Researcher: The site on our target, alkylmercury lyase, is mostly loops, mixing greasy side chains with charges and backbone groups that need hydrogen-bond partners once water is displaced. How can a 66-residue minibinder satisfy them?

The target sequence is MAEQRGPRVELLWFQDCPNHQAARAMLGDLLSELAPGTTVEDVDASDPAVAEQNRFPGSPTIRIDGRDVDPSFRDPGDYTPRCRLYYTAEGLRGVPERAWVVSALRASLERRGHAVR

The starting binder is SKDYKNIKVIYNEKGKNASIEFEKDGEVKKFYSNDGTFLDLLKQKDKDFDKIIDDVIEIAEKYFSQ

Predicted starting complex, target first:
Amino acid sequence: MAEQRGPRVELLWFQDCPNHQAARAMLGDLLSELAPGTTVEDVDASDPAVAEQNRFPGSPTIRIDGRDVDPSFRDPGDYTPRCRLYYTAEGLRGVPERAWVVSALRASLERRGHAVR
Amino acid sequence: SKDYKNIKVIYNEKGKNASIEFEKDGEVKKFYSNDGTFLDLLKQKDKDFDKIIDDVIEIAEKYFSQ
């Protein structure tokens, strides 16, 4: 198994929910600042089979090292492609809170720095 | 909000999610939340409900005004 050197970053989206464009832009800005050179795995979950395979909780979803960036995330158990709402410090929003993504990226980088022995 | 009718917030205990439904131009639109903090708030059904409705209206306006 190849060792991951930087954060593993996934953006999962559904074509009928346009908010992933804003999520992608935010993610790009944060990665250029905090983890330059990190690529984003872009997952088009518009096909229900792909959504099921990826346990897709709705569009847009951001995962860092395989974990949803929403600290209050609960697996819905139903992965039908759908538009997702986030409960942020500023209210209900159609994209993850920026601070959640920053926190997840920093935690990922710290784990990788502490994994060297 | 003048263009949005029948706003409903529906909690689904089995699916561990909540849906927000509203009608625009005769078409029902739905959004889903599986955020545990939000789901717990909905179970309480306390004084924050009016703020939730205001947020829903704001989201609907932003999401469907483009």
């Amino acid at each position: 198994m190849a060792e991951q050197r930087g954060p593993r970053v996934e953006l999962l989206w559904f074509q009928d929910c346009p908010n992933h464009q804003a999520a992608r832009a935010m993610l790009g800005d944060l990665l250029s600042e905090l983890a330059p050179g990190t690529t984003v795995e872009d997952v088009d979950a518009s096909d229900p089979a792909v959504a099921e395979q990826n346990r897709f909780p709705g569009s847009p979803t951001i995962r860092i090292d395989g974990r949803d960036v929403d600290p209050s995330f609960r697996d819905p158990g139903d992965y039908t492609p759908r538009c997702r709402l986030y409960y942020t410090a500023e209210g209900l929003r159609g994209v993850p809170e920026r601070a959640w993504v920053v926190s997840a990226l920093r935690a990922s980088l710290e784990r990788r720095g502490h994994a060297v022995r | 909000s003048k263009d949005y009718k029948n706003i409903k917030v529906i909690y689904n205990e089995k699916g561990k999610n909540a849906s927000i439904e509203f009608e625009k131009d005769g078409e029902v639109k739905k959004f889903y939340s599986n955020d545990g903090t939000f789901l717990d708030l909905l179970k309480q059904k306390d004084k924050d409900f009016d703020k939730i409705i205001d947020d829903v209206i704001e989201i609907a306006e932003k999401y469907f005004s483009q």

Modeller: Every structure and outcome here is predicted, with no input from binding measurements.

Researcher: Binder F31 rests against target C83 and L85, while I52 grazes target L92. Could F31Q with I52L strengthen binding?

Modeller: No, predicted binding falls, and no reliable pose emerges. Glutamine may cover that nonpolar patch poorly, though either mutation could be responsible.

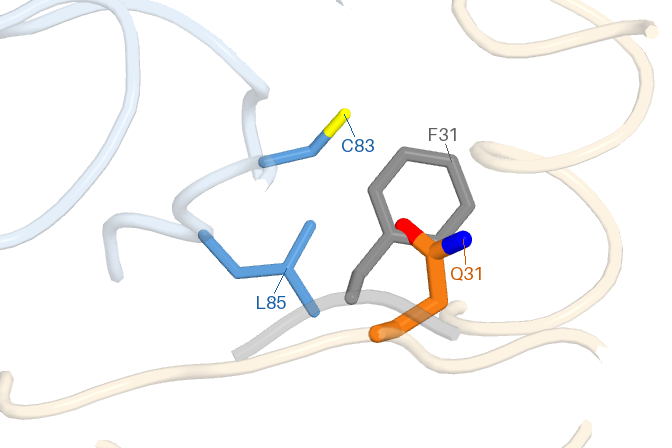
F31Q beside target C83 and L85, with the old side chain gray, the new one orange and target residues blue. In every panel, a dashed line is a polar contact in that particular model; the discussion ignores those that don't recur across predictions.

Researcher: Binder F38 contacts target Y87 and L92, and D55 touches that leucine and hydrogen-bonds to its backbone. How would you categorise F38G with D55T?

Modeller: Strongly affinity-reducing in the prediction, with placement uncertain. Removing the ring and shortening the acid probably undermine the grip around target L92.

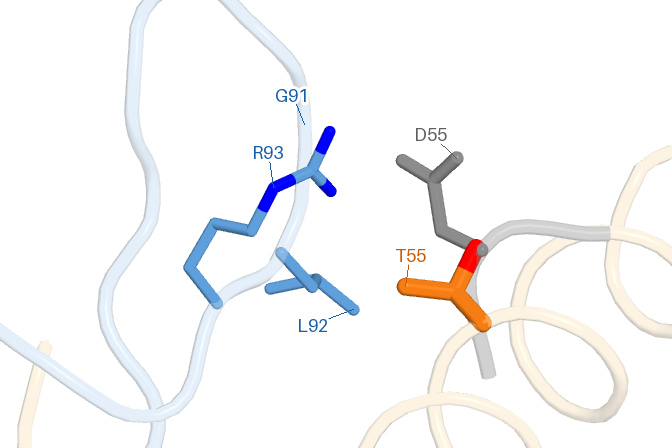
D55T beside target G91, L92 and R93.

Researcher: Binder K30 brushes target C83; T37 hydrogen-bonds to target S72 and touches Y87. Is K30Q with T37E an upgrade or a downgrade?

Modeller: A predicted upgrade, making this the current lead. Binder Q30 remains peripheral, while E37 keeps both contacts and adds packing against target S72. Binder K51 gains a hydrogen bond to target E90's backbone, and I59 reaches target G94. Glutamate's length may help, but its contribution isn't isolated.

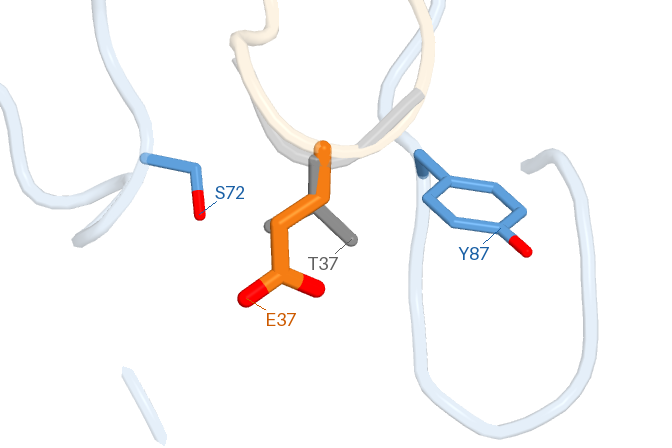
T37E beside target S72 and Y87.

Researcher: Binder K24 has no lasting target contact, and S33 skims target L85. Does K24F with S33G bind worse than the current lead?

Modeller: Yes, it is predicted to be far worse, without a dependable pose. Such sparse contacts don't explain that; glycine might loosen the binder's third strand.

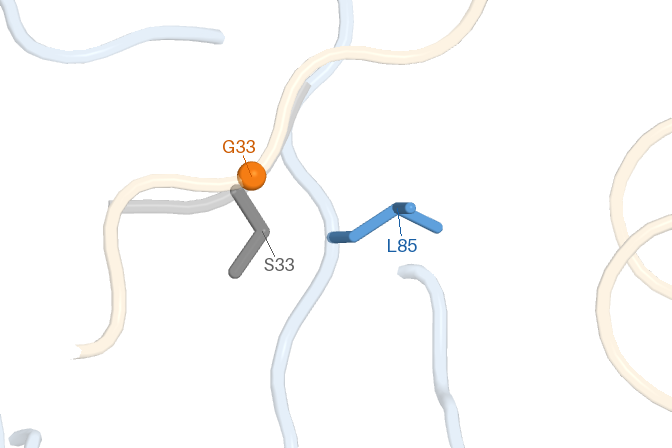
S33G beside target L85.

Researcher: How does S33M with I59T affect recognition? Binder S33 skims target L85, and I59 lies against target L92, R93 and G94.

Modeller: Modelled recognition suffers greatly. Binder M33 packs against target L85 and L92, but T59 loses target G94. The pose shifts, breaking binder N34's backbone pairing with target R74. The redistributed bulk may pull the interface out of alignment.

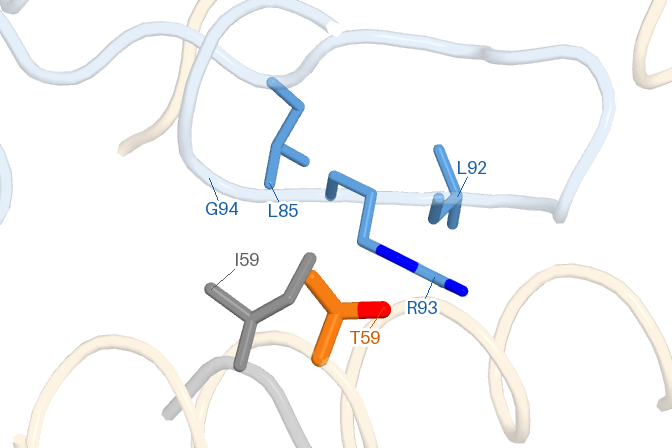
I59T beside target L85, L92, R93 and G94.

Researcher: Binder G15 grazes target P76, and D55 bonds to target L92's backbone. Does G15I with D55P gain affinity?

Modeller: No, computed affinity drops sharply, leaving no trustworthy pose. Proline removes the hydrogen-bonding side chain and may distort the binder's second helix.

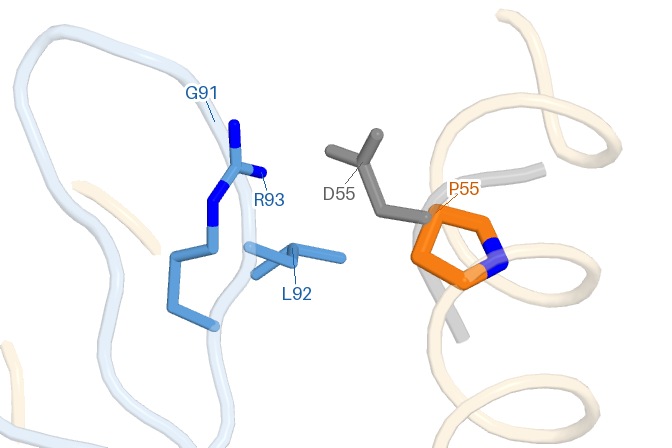
D55P beside target G91, L92 and R93.

Researcher: Could G15V with F38Y boost binding? That changes the glycine near target P76 and the ring against target Y87 and L92.

Modeller: No, expected binding is much weaker, and the pose is unresolved. The added hydroxyl may lack a partner, or the loop may need glycine's flexibility.

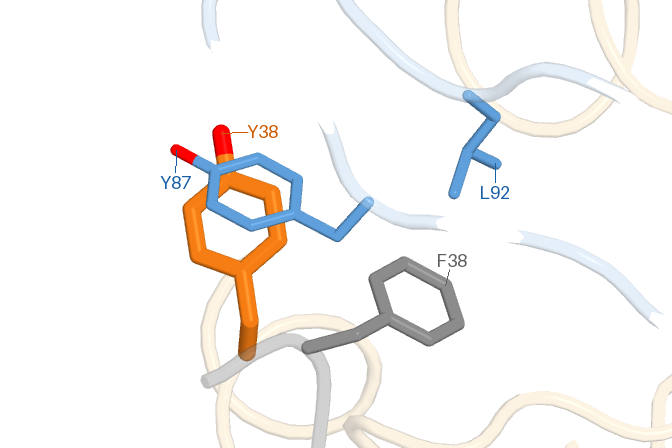
F38Y beside target Y87 and L92.

Researcher: Binder Q30 brushes target C83, while D55 holds target L92. Which category fits Q30S with D55W?

Modeller: Markedly affinity-reducing, as modelled, with no convincing placement. Tryptophan may be too bulky where aspartate approaches the target backbone.

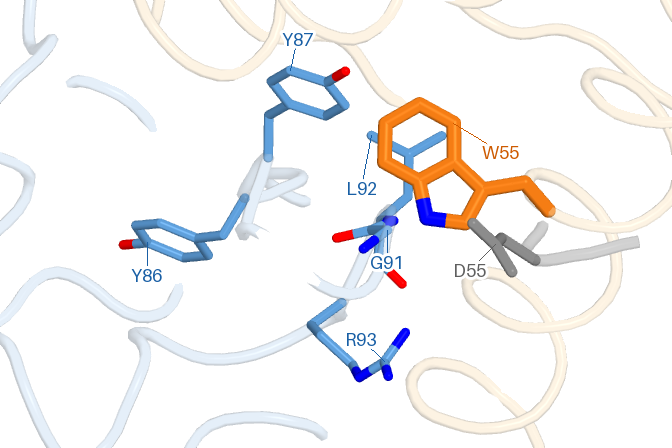
D55W laid onto the earlier design's pose, near target Y87, G91, L92 and R93.

Researcher: Binder D35 touches target Y87 and sits near the similarly charged target D70. Binder G36 shares a backbone hydrogen bond with target S72. Is D35S with G36A a step up or down?

Modeller: A large predicted step down. Both new residues only graze the target, and binder N34 loses target F73 and its backbone pairing with R74. New contacts elsewhere apparently cannot offset disturbing this turn.

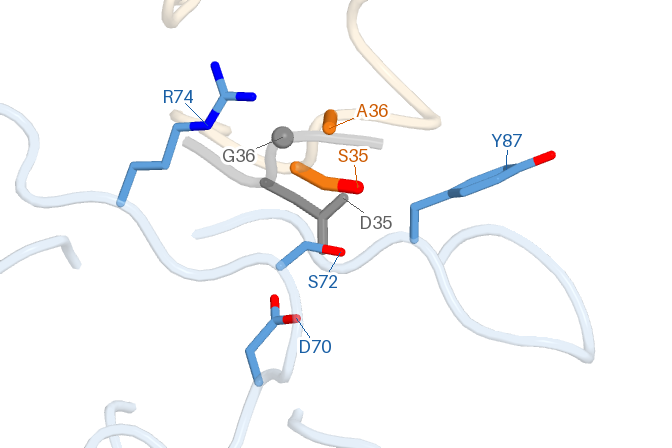
D35S and G36A beside target D70, S72, R74 and Y87.

Researcher: At those same contacts with target Y87 and S72, is D35P with G36A worse than the current lead?

Modeller: Yes, far worse in the prediction, with no settled pose. Both mutations restrict the backbone, perhaps preventing the turn from fitting.

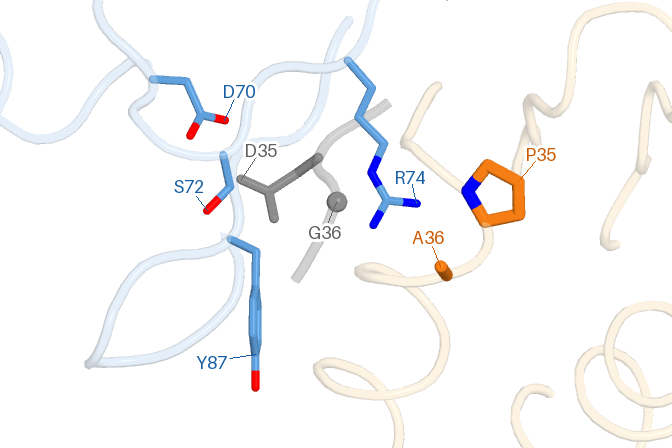
D35P and G36A laid onto the earlier design's pose, near target D70, S72, R74 and Y87.

Researcher: Binder D55 and I59 both meet target L92, with I59 also reaching target R93 and G94. What does D55T with I59Q do to recognition?

Modeller: Predicted recognition suffers badly, and the arrangement is uncertain. The pair may compromise both hydrogen bonding and nonpolar cover at that leucine.

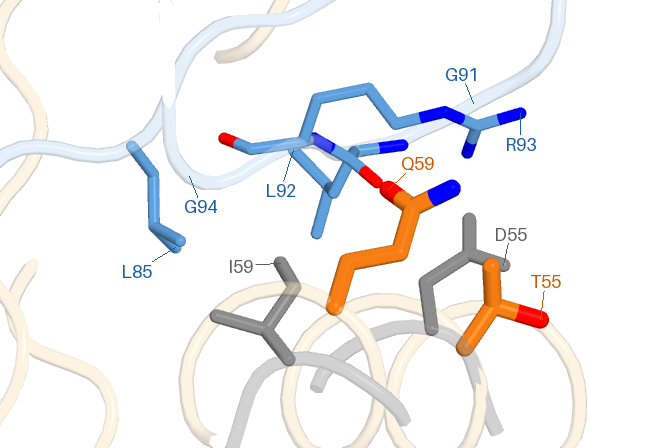
I59Q and D55T laid onto the earlier design's pose, near target L85, L92, R93 and G94.

Researcher: Binder F31 covers target C83 and L85; N34 touches target F73 and hydrogen-bonds to target R74's backbone. Is F31D with N34L an affinity gain?

Modeller: No, a large computed loss, without a credible pose. Burying aspartate is probably costly, and leucine cannot make asparagine's side-chain hydrogen bonds.

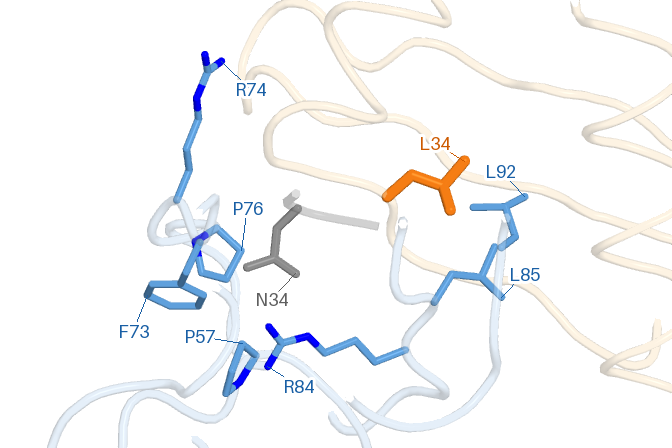
N34L laid onto the earlier design's pose, near target F73, R74, P76 and R84.

Researcher: Could D35W with G36M improve binding where the binder's turn meets target Y87 and S72?

Modeller: No, modelled binding falls steeply, and no pose is reliable. Two large side chains may crowd this close backbone approach.

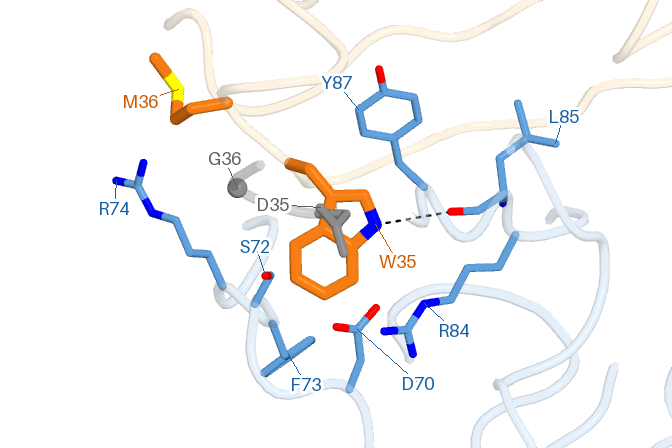
D35W and G36M beside target D70, S72, R74 and Y87.

Researcher: Neither binder Y11, in the first strand, nor K47, in a loop, consistently touches the target. How would you classify Y11L with K47Y?

Modeller: Affinity-enhancing by prediction, so both join the current lead. Neither new residue makes steady contact. Binder N34 regains target P76, but E37 loses its hydrogen bond to target S72, and binder K43 approaches the likewise positive target R74. These contacts don't explain the gain; an effect on the binder's fold is possible.

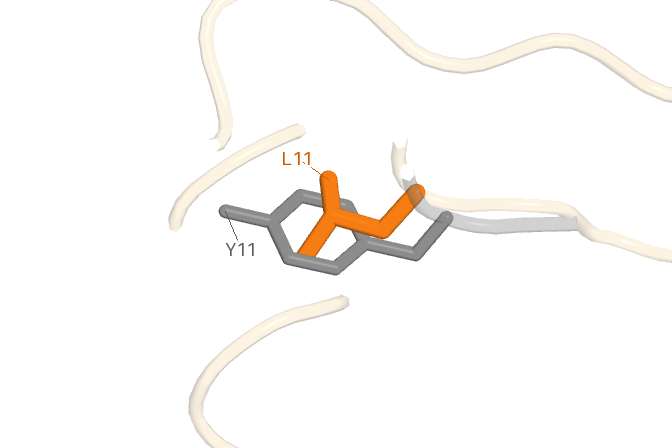
Y11L, with no target residue close enough to draw.

Researcher: Binder D35 leans on target Y87, and I52 now packs against target L92. Is D35S with I52L an upgrade or a downgrade?

Modeller: A large predicted downgrade. Yet binder L52 keeps its contact, and S35 and the backbones of G36 and E37 form hydrogen bonds to target S72. The contacts leave the loss unexplained.

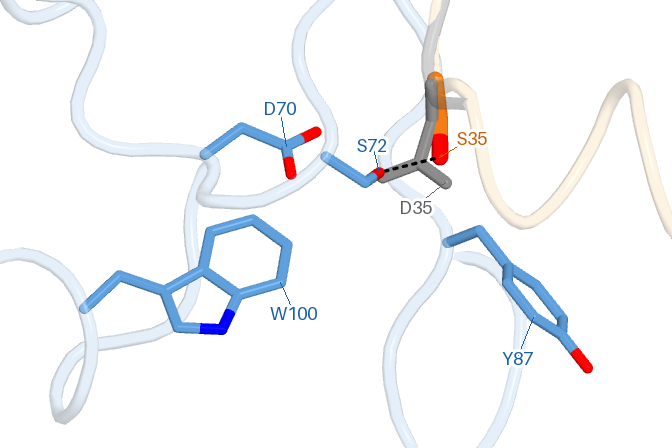
D35S beside target D70, S72, Y87 and W100.

Researcher: Binder N6, in a loop, lacks steady target contact, while I52 meets target L92. Is N6D with I52L worse than the current lead?

Modeller: Yes, predicted binding is worse. Binder L52 only grazes target L92, and I59 loses target G94. Isoleucine's shape may fit better, though leucine keeps its contact in the previous design and N6D could contribute.

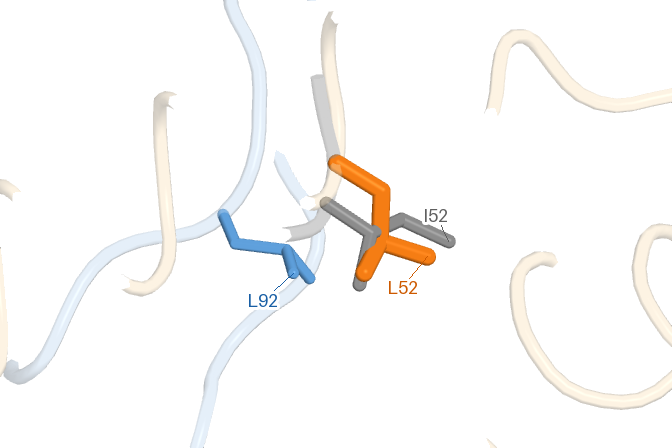
I52L beside target L92.

Researcher: Binder L39 brushes target R74, and F64 covers target C17, P18 and C83. How does recognition respond to L39Y with F64L?

Modeller: Computed recognition looks essentially the same, so the current lead stays. Binder Y39 remains marginal and L64 has no steady contact. That ring may be dispensable, or new hydrogen bonds to target P57 and S72 may compensate.

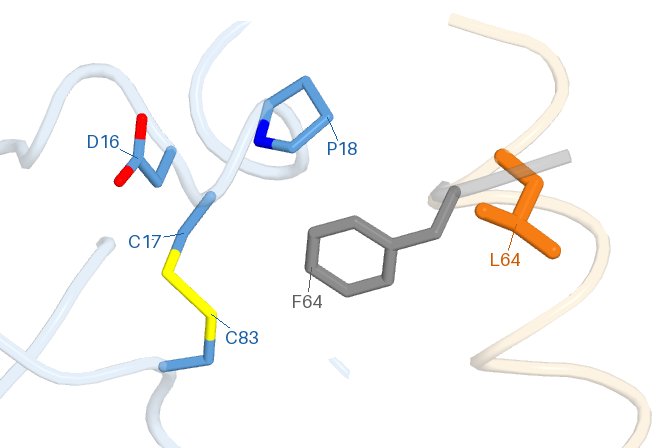
F64L beside target D16, C17, P18 and C83.

Researcher: Does N6D with D35S gain affinity? Binder N6 has no regular partner, and D35 touches target Y87 near target D70.

Modeller: No, predicted affinity falls greatly. Binder S35 hydrogen-bonds to target D70 and Y87's backbone, while N34 loses target P76 and a bond to R74. Every design containing D35S fares much worse, suggesting that aspartate supports the turn despite the nearby negative charge, although it is never changed alone.

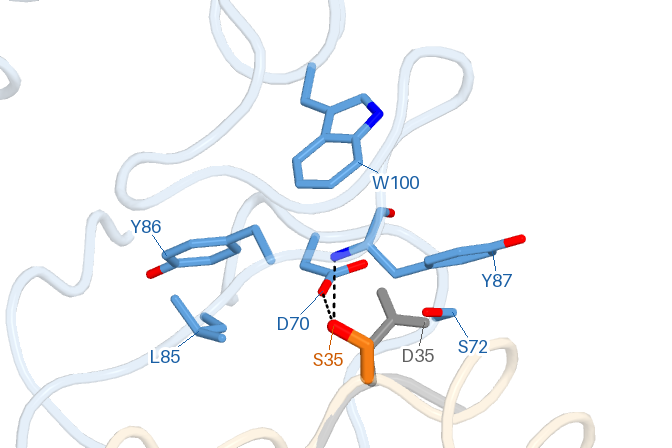
D35S beside target D70, S72 and Y87.

Researcher: Which design is best overall?

Modeller: The one carrying Y11L, K30Q, T37E and K47Y. It is predicted to bind far better than the start, with a confidently modelled interface.

Its sequence is SKDYKNIKVILNEKGKNASIEFEKDGEVKQFYSNDGEFLDLLKQKDYDFDKIIDDVIEIAEKYFSQ

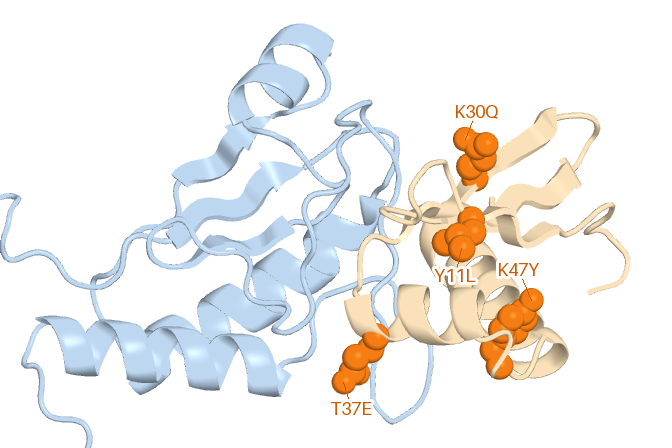
The final complex, with the target pale blue, the binder pale orange and the mutated side chains as orange spheres.

Researcher: What does this target want from a binder?

Modeller: The predictions favor backbone pairing surrounded by nonpolar packing. Binder Y32 pairs with target C83 and L85, N34 with target R74, and G36 with target S72. Hydrophobic binder I20 and F31 cover target L85, while F38, I52 and I59 surround target L92.

They also favor keeping the binder's asparagine, aspartate and glycine at 34 to 36, and D55 against target L92's backbone. Glutamate is accommodated at binder position 37, and D40 forms a salt bridge with target R74.

Since the mutations come in pairs, individual preferences remain inferences. The predictions argue against making the hydrophobic contacts polar, stiffening or enlarging the turn, and replacing binder D35 merely to relieve an apparent charge clash or add hydrogen bonds.